Variants of a minibinder against phenylalanine 4-monooxygenase

The starting design was a 93-residue minibinder that laid its third and fourth helices against a mostly helical surface of phenylalanine 4-monooxygenase. All structures and outcomes here were computed, and none came from an experiment.

Target segment: NNYHLVLLQCYWFTVEFGLCRQEGQLKAFGAGLLSSFGELQYCLSDKPQRKPFEPSVTALQTYPITEYQPLYFVAESFEDAKDKMM

Starting design: EYYKKILKILREDPELREEFYEILRKYKTSSPKKIKVELFFLINEALVIYIFKVKLKKDLPENRIKLRESFFKLLKIFEKAVENGSFEEVIFN

Modelled complex:
């Protein structure tokens, strides 16, 4: 159904490449970031774009698989991300 | 398969297991959508712990595909277990 599809479409930008604010600081929580020393440094640098995590936008975003992400989505908190995915 | 290795993390981490058990208590009367979202993020936490513990290299596309498959397999397993009212059999059997 539509709800399962939303989770699949947001997977990349949460579970793999999610960013979240904690105490005003930008932090990586995505497994793809935390397992990659180079991309972990890159994702927090000035190079990539960042947009607020919004499932209606995030679910439609295309992305490369074999290179660093040019764009990340930032959740304001884990609770904020959860509320928005409901 | 990675999902079995992630389940081993749950067997060995009582604090993480308690977070899963809390889903059954906190969300007993909640919608399936809310339960699924809570499981989604909690399984993500388990996946991160697994990756750090085994120092898995994520730069290989094959590993990412396998991890995604394991993630959604776990989500399906735990959603089914919510219907059964217990996570014990899934985690320990």
């Amino acid at each position: 159904n539509n709800y399962h599809l939303v989770l699949l479409q947001c997977y990349w930008f949460t579970v793999e490449f999610g960013l979240c604010r904690q105490e005003g600081q930008l932090k990586a929580f995505g497994a793809g970031l935390l397992s990659s020393f180079g991309e972990l440094q890159y994702c927090l640098s000035d190079k990539p774009q960042r947009k607020p995590f919004e499932p209606s936008v995030t679910a439609l975003q295309t992305y490369p698989i074999t290179e660093y992400q040019p764009l990340y989505f930032v959740a304001e908190s884990f609770e904020d991300a959860k509320d928005k995915m409901m | 398969e990675y999902y079995k290795k992630i389940l081993k993390i749950l067997r060995e981490d009582p604090e993480l297991r308690e977070e899963f058990y809390e889903i059954l208590r906190k969300y007993k009367t909640s919608s399936p959508k809310k339960i699924k979202v809570e499981l989604f993020f909690l399984i993500n936490e388990a996946l991160v712990i697994y990756i750090f513990k085994v120092k898995l290299k994520k730069d290989l596309p094959e590993n990412r595909i396998k991890l995604r498959e394991s993630f959604f397999k776990l989500l399906k397993i735990f959603e089914k277990a919510v219907e059964n009212g217990s996570f014990e059999e899934v985690i320990f059997n």

Along binder helix 3, Val37, Phe40 and Phe41 covered a patch that included target Leu7, Val15, Lys82 and Met85, while Val48 and Phe52 reached target Leu34. From helix 4, Arg68, Phe71 and Phe72 gathered around target Tyr11. Binder Glu38 and Lys58 formed salt bridges with target Lys82 and Glu16, respectively. Each round edited the current lead, the best design up to that point.

In round 1, R68T was a step backward from the starting design in predicted binding. Binder Arg68 had rested against target Tyr11, and the short, branched threonine may have been unable to reach that ring. The variant could not be placed reliably, so its contacts were uncertain.

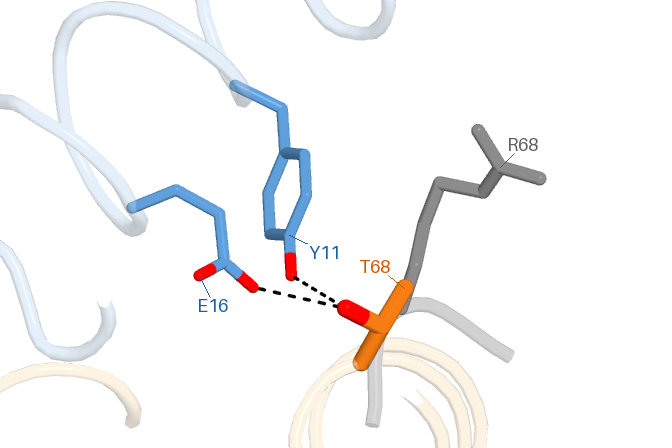
R68T beside target Tyr11 and Glu16, with the old side chain gray, the new one orange and target residues blue. Throughout, dashed lines are the polar contacts of just the one model drawn; the text goes by what most predictions agree on, which may be fewer bonds.

Judged against the current lead, the F41D variant of round 2 had a far looser predicted hold. Binder Phe41 had packed against target Ala81, Lys82 and Met85. No dependable pose emerged, but aspartate would plausibly lose that packing and bring a charge onto a largely nonpolar surface.

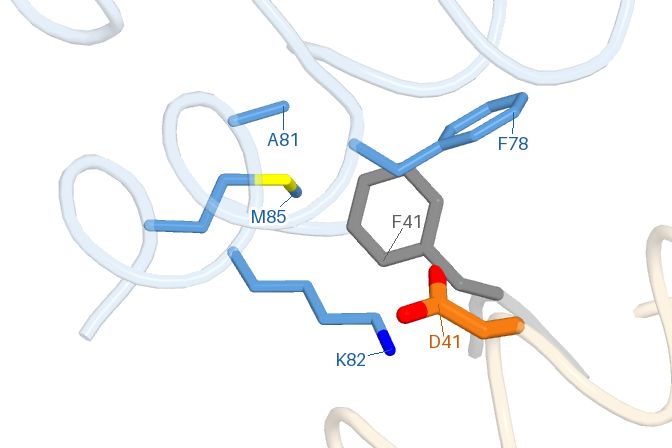
F41D laid onto the earlier design's pose, with target Phe78, Ala81, Lys82 and Met85.

With V37K in round 3, predicted binding suffered greatly. Binder Val37 had nestled among target Tyr3, Lys82, Met85 and Met86. The variant's placement was uncertain, though a long, positive side chain probably fitted poorly between methionines and beside another lysine.

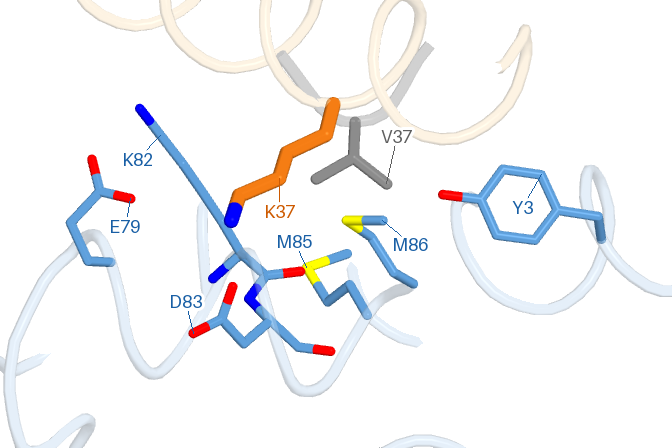
V37K laid onto the earlier design's pose, with target Tyr3, Lys82, Met85 and Met86.

Carrying K34Y in round 4, the binder was expected to attach far less firmly. Lys34, early in binder helix 3, had lain against target Met86. A rigid ring may have suited that spot less than lysine's flexible chain, but there was no reliable pose to confirm this.

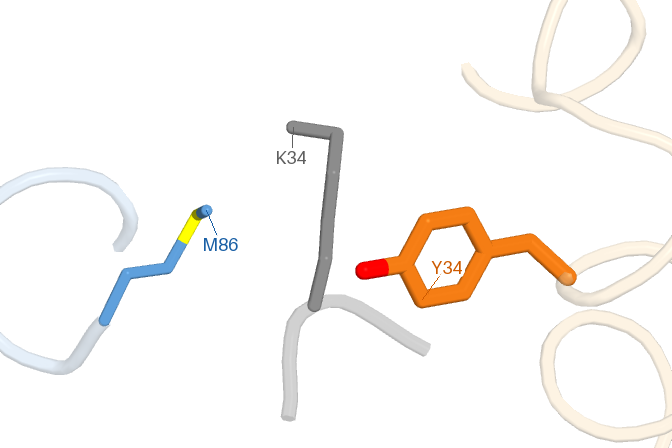
K34Y laid onto the earlier design's pose, with target Met86.

In round 5, R64V gave a predicted binder about equivalent to the current lead and was not kept. Arg64, on binder helix 4, had only grazed target Trp12, Glu16, Phe17, Gly32 and Ile65, whereas valine packed against Trp12. Closer nonpolar contact may have balanced the lost reach.

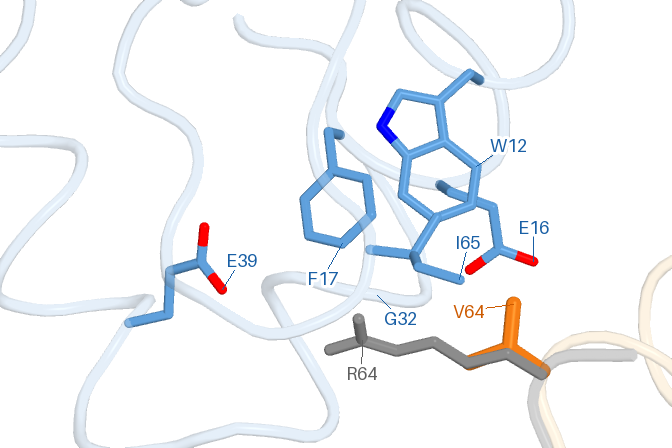
R64V with target Trp12, Glu16, Phe17, Gly32 and Ile65.

In terms of predicted binding, F41L in round 6 was a large step backward. Leucine kept the hydrophobic character of binder Phe41, yet the variant found no trustworthy pose. Together with the aspartate result, this suggested that the surface at target Ala81, Lys82 and Met85 needed the ring's size or flat shape.

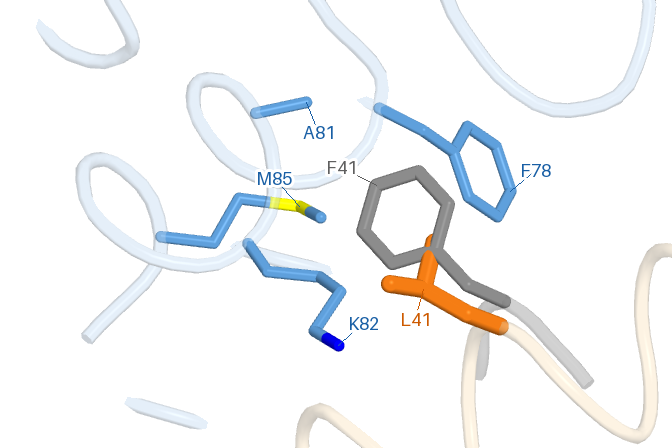
F41L with target Phe78, Ala81, Lys82 and Met85.

The N44Q variant of round 7 had a firmer predicted hold and became the current lead. Asn44, midway along binder helix 3, had simply touched target Val15. Glutamine kept that contact and hydrogen-bonded to the backbone of target Val15 and Phe29, probably because its extra methylene brought the amide within reach. The gain came although binder Phe41 lost contact with target Ala81, and binder Ile51 with target Ala31 and Ser35.

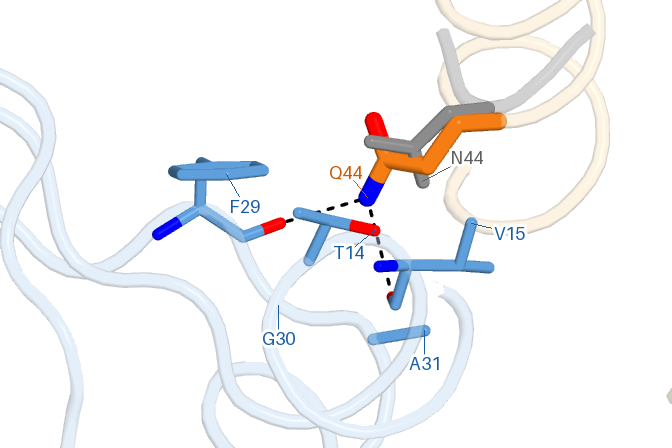
N44Q with target Thr14, Val15, Phe29, Gly30 and Ala31.

When round 8 combined Q44R and R68S, predicted binding suffered badly. The edits replaced both the binder's backbone-bonding glutamine and its arginine against target Tyr11. Either loss could have mattered, and the variant's pose was too uncertain to show what the new residues did.

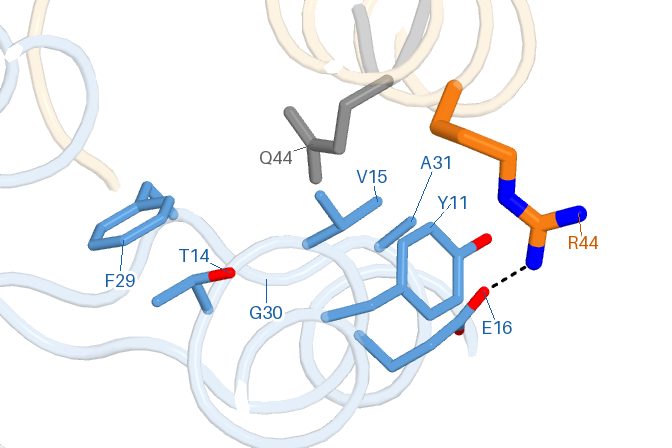
Q44R with target Thr14, Val15, Glu16 and Phe29.

With K34W in round 9, the binder was predicted to attach much less firmly. Tryptophan replaced the binder lysine lying on target Met86 and, like tyrosine, left the complex without a credible arrangement. Bulky aromatics appeared unsuitable here, although that contact alone did not explain so large an effect.

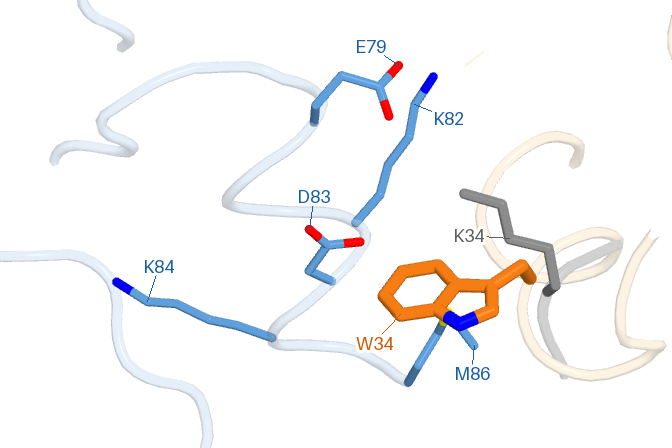
K34W laid onto the earlier design's pose, with target Lys82, Asp83 and Met86.

In round 10, Q44Y and V48D together made a poorer predicted binder than the current lead. Binder Tyr44 traded glutamine's hydrogen bonds for bonding to the backbone of target Thr14, and packed against target Thr14, Val15 and Phe78. Binder Val48 had covered target Ala31 and Leu34, but aspartate only skimmed target Phe29 and Leu34. A charge on that nonpolar patch was a likely cost, though neither edit was tested alone.

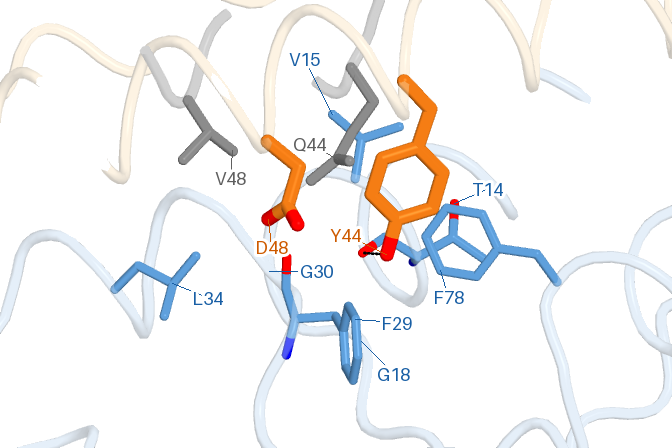
Q44Y and V48D with target Thr14, Val15, Phe29, Leu34 and Phe78.

F71G, in round 11, was a major setback for predicted binding. Phe71, on binder helix 4, had covered target Tyr11 and Val15, while glycine scarcely reached Tyr11. Binder Arg68 also lost its contact with that tyrosine, among other shifts. Removing the ring probably left a gap, and glycine may also have loosened the helix.

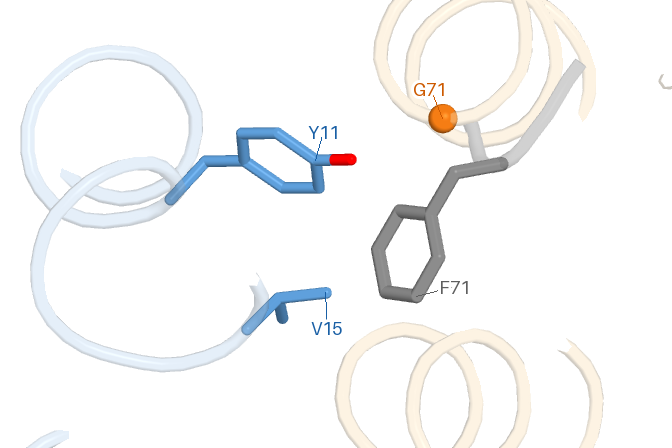
F71G with target Tyr11 and Val15.

Compared with the current lead, the V37Q variant of round 12 had a much looser modelled hold. Binder Val37 had sat against target Lys82, Met85 and Met86, and the variant could not be positioned with confidence. As with lysine, a longer, polar side chain seemed ill suited to this site.

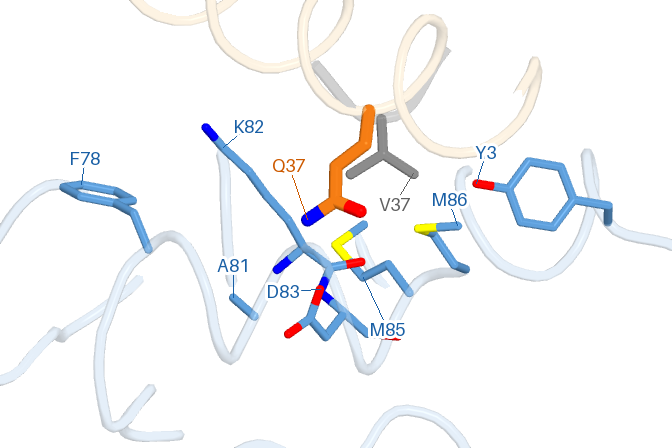
V37Q laid onto the earlier design's pose, with target Lys82, Met85 and Met86.

Under Q44N and P61W in round 13, predicted binding was essentially unaffected, and neither edit was kept. Binder Asn44 touched target Val15 and Phe29 without glutamine's backbone hydrogen bonds. On binder helix 4, Pro61 had met target Ile65, whereas tryptophan found no consistent partner. Given round 7, a loss might have been expected, and the contacts did not clearly explain its absence.

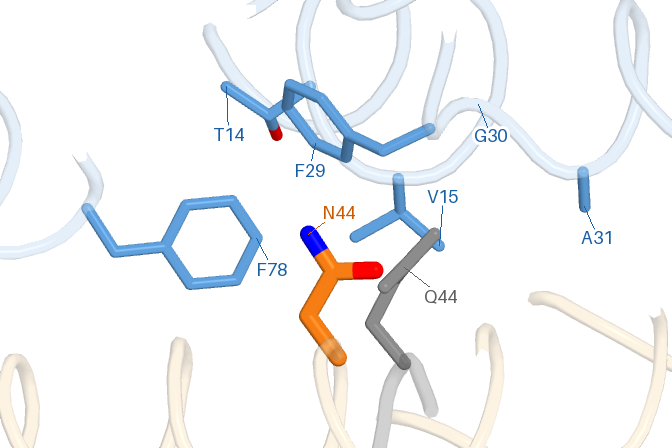
Q44N with target Thr14, Val15, Phe29 and Phe78.

Carrying K36M in round 14, the binder was expected to attach more firmly, and this variant became the current lead. Lys36, on binder helix 3, had contacted target Tyr3 and Leu7, while methionine kept only Tyr3. Elsewhere, binder Glu79 gained packing against target Tyr3 and hydrogen bonds to Tyr3 and His4, although binder Arg64 and Phe72 lost contact with target Trp12 and His4, respectively. Removing the positive charge may have freed the binder's glutamate to engage the target.

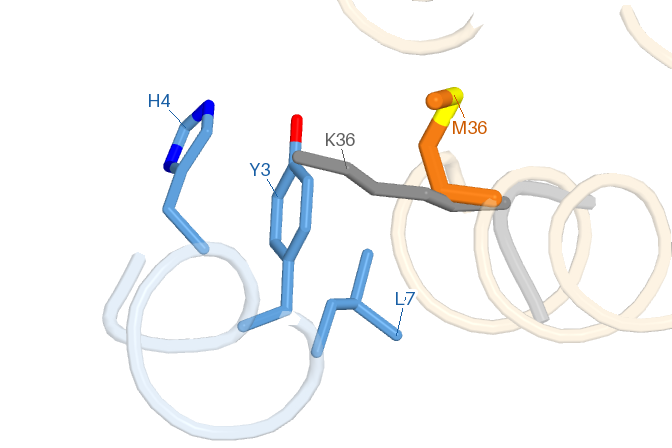
K36M with target Tyr3, His4 and Leu7.

In round 15, K33L and K58E together made a better predicted binder, and both were carried forward. Leu33, on binder helix 3, kept lysine's packing against target Tyr3 and Met86 but lost its hydrogen bond to the Met86 backbone. In a binder loop, Glu58 gave up lysine's salt bridge to target Glu16 and its contacts with target Ala31 and Gly32, leaving like charges close together. Binder Lys76 newly touched target His4. Leucine's fit among nonpolar neighbours may have outweighed the repulsion, but neither edit could be credited separately.

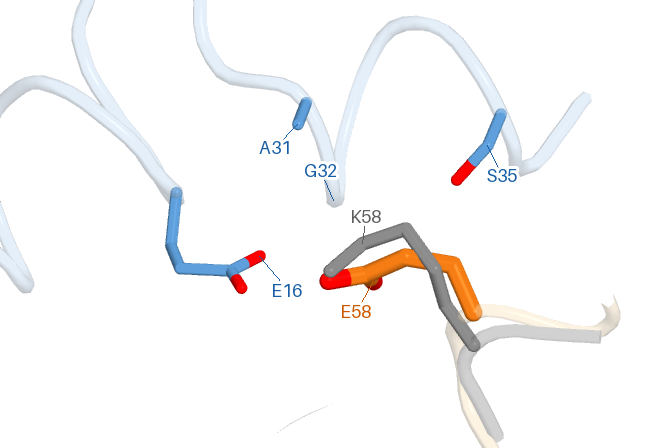
K58E with target Glu16, Ala31, Gly32 and Ser35.

For predicted binding, E38L in round 16 was a large step backward. Glu38, on binder helix 3, had packed against target Lys82 and formed a salt bridge with it, despite lying near target Glu79. Leucine touched target Met86 instead, which apparently could not make up for the lost charge pair.

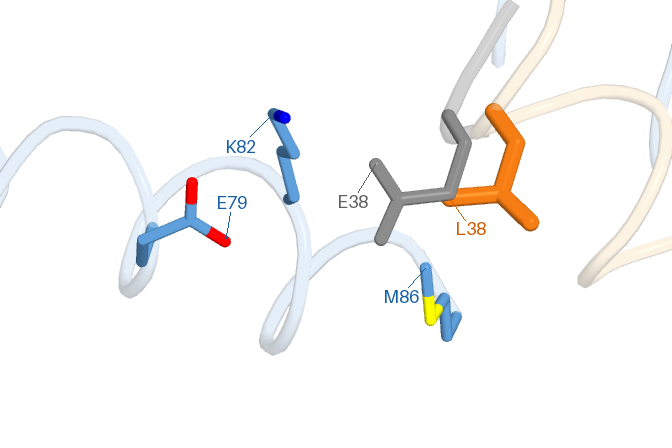
E38L with target Glu79, Lys82 and Met86.

The best design overall was that of round 15, carrying K33L, K36M, N44Q and K58E. Its predicted binding was far better than that of the start, and its interface was modelled with confidence.

Final design: EYYKKILKILREDPELREEFYEILRKYKTSSPLKIMVELFFLIQEALVIYIFKVKLKEDLPENRIKLRESFFKLLKIFEKAVENGSFEEVIFN

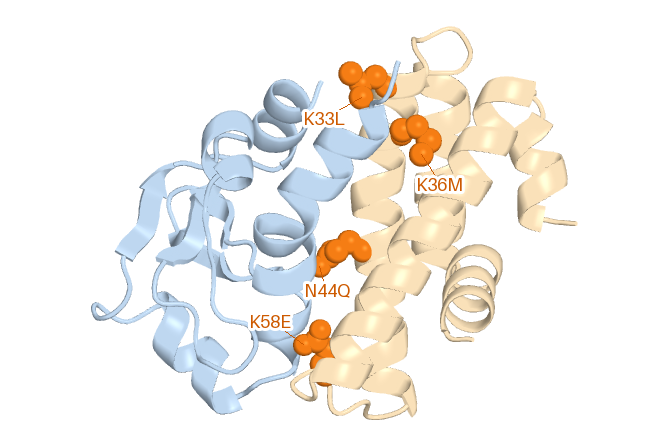
The final complex, with the target pale blue, the binder pale orange and side chains that differ from the start as orange spheres.

Against this target, the predictions favored a closely fitted nonpolar core: compact binder Val37 against target Met85 and Met86, aromatic binder Phe41 against target Lys82 and Met85, and binder Phe71 over target Tyr11 and Val15. Around that core, they favored binder Arg68 on target Tyr11, acidic binder Glu38 paired with target Lys82, and uncharged binder Met36 beside target Tyr3. Binder Gln44, long enough to hydrogen-bond to the target backbone, was preferred to asparagine when changed alone, while binder Leu33 and Glu58 were supported only as a pair. On the binder, the predictions disfavored long polar residues at 37, bulky aromatics at 34, leucine at 38, threonine at 68, loss of the ring at 41 or 71 and, less certainly, a negative charge at 48.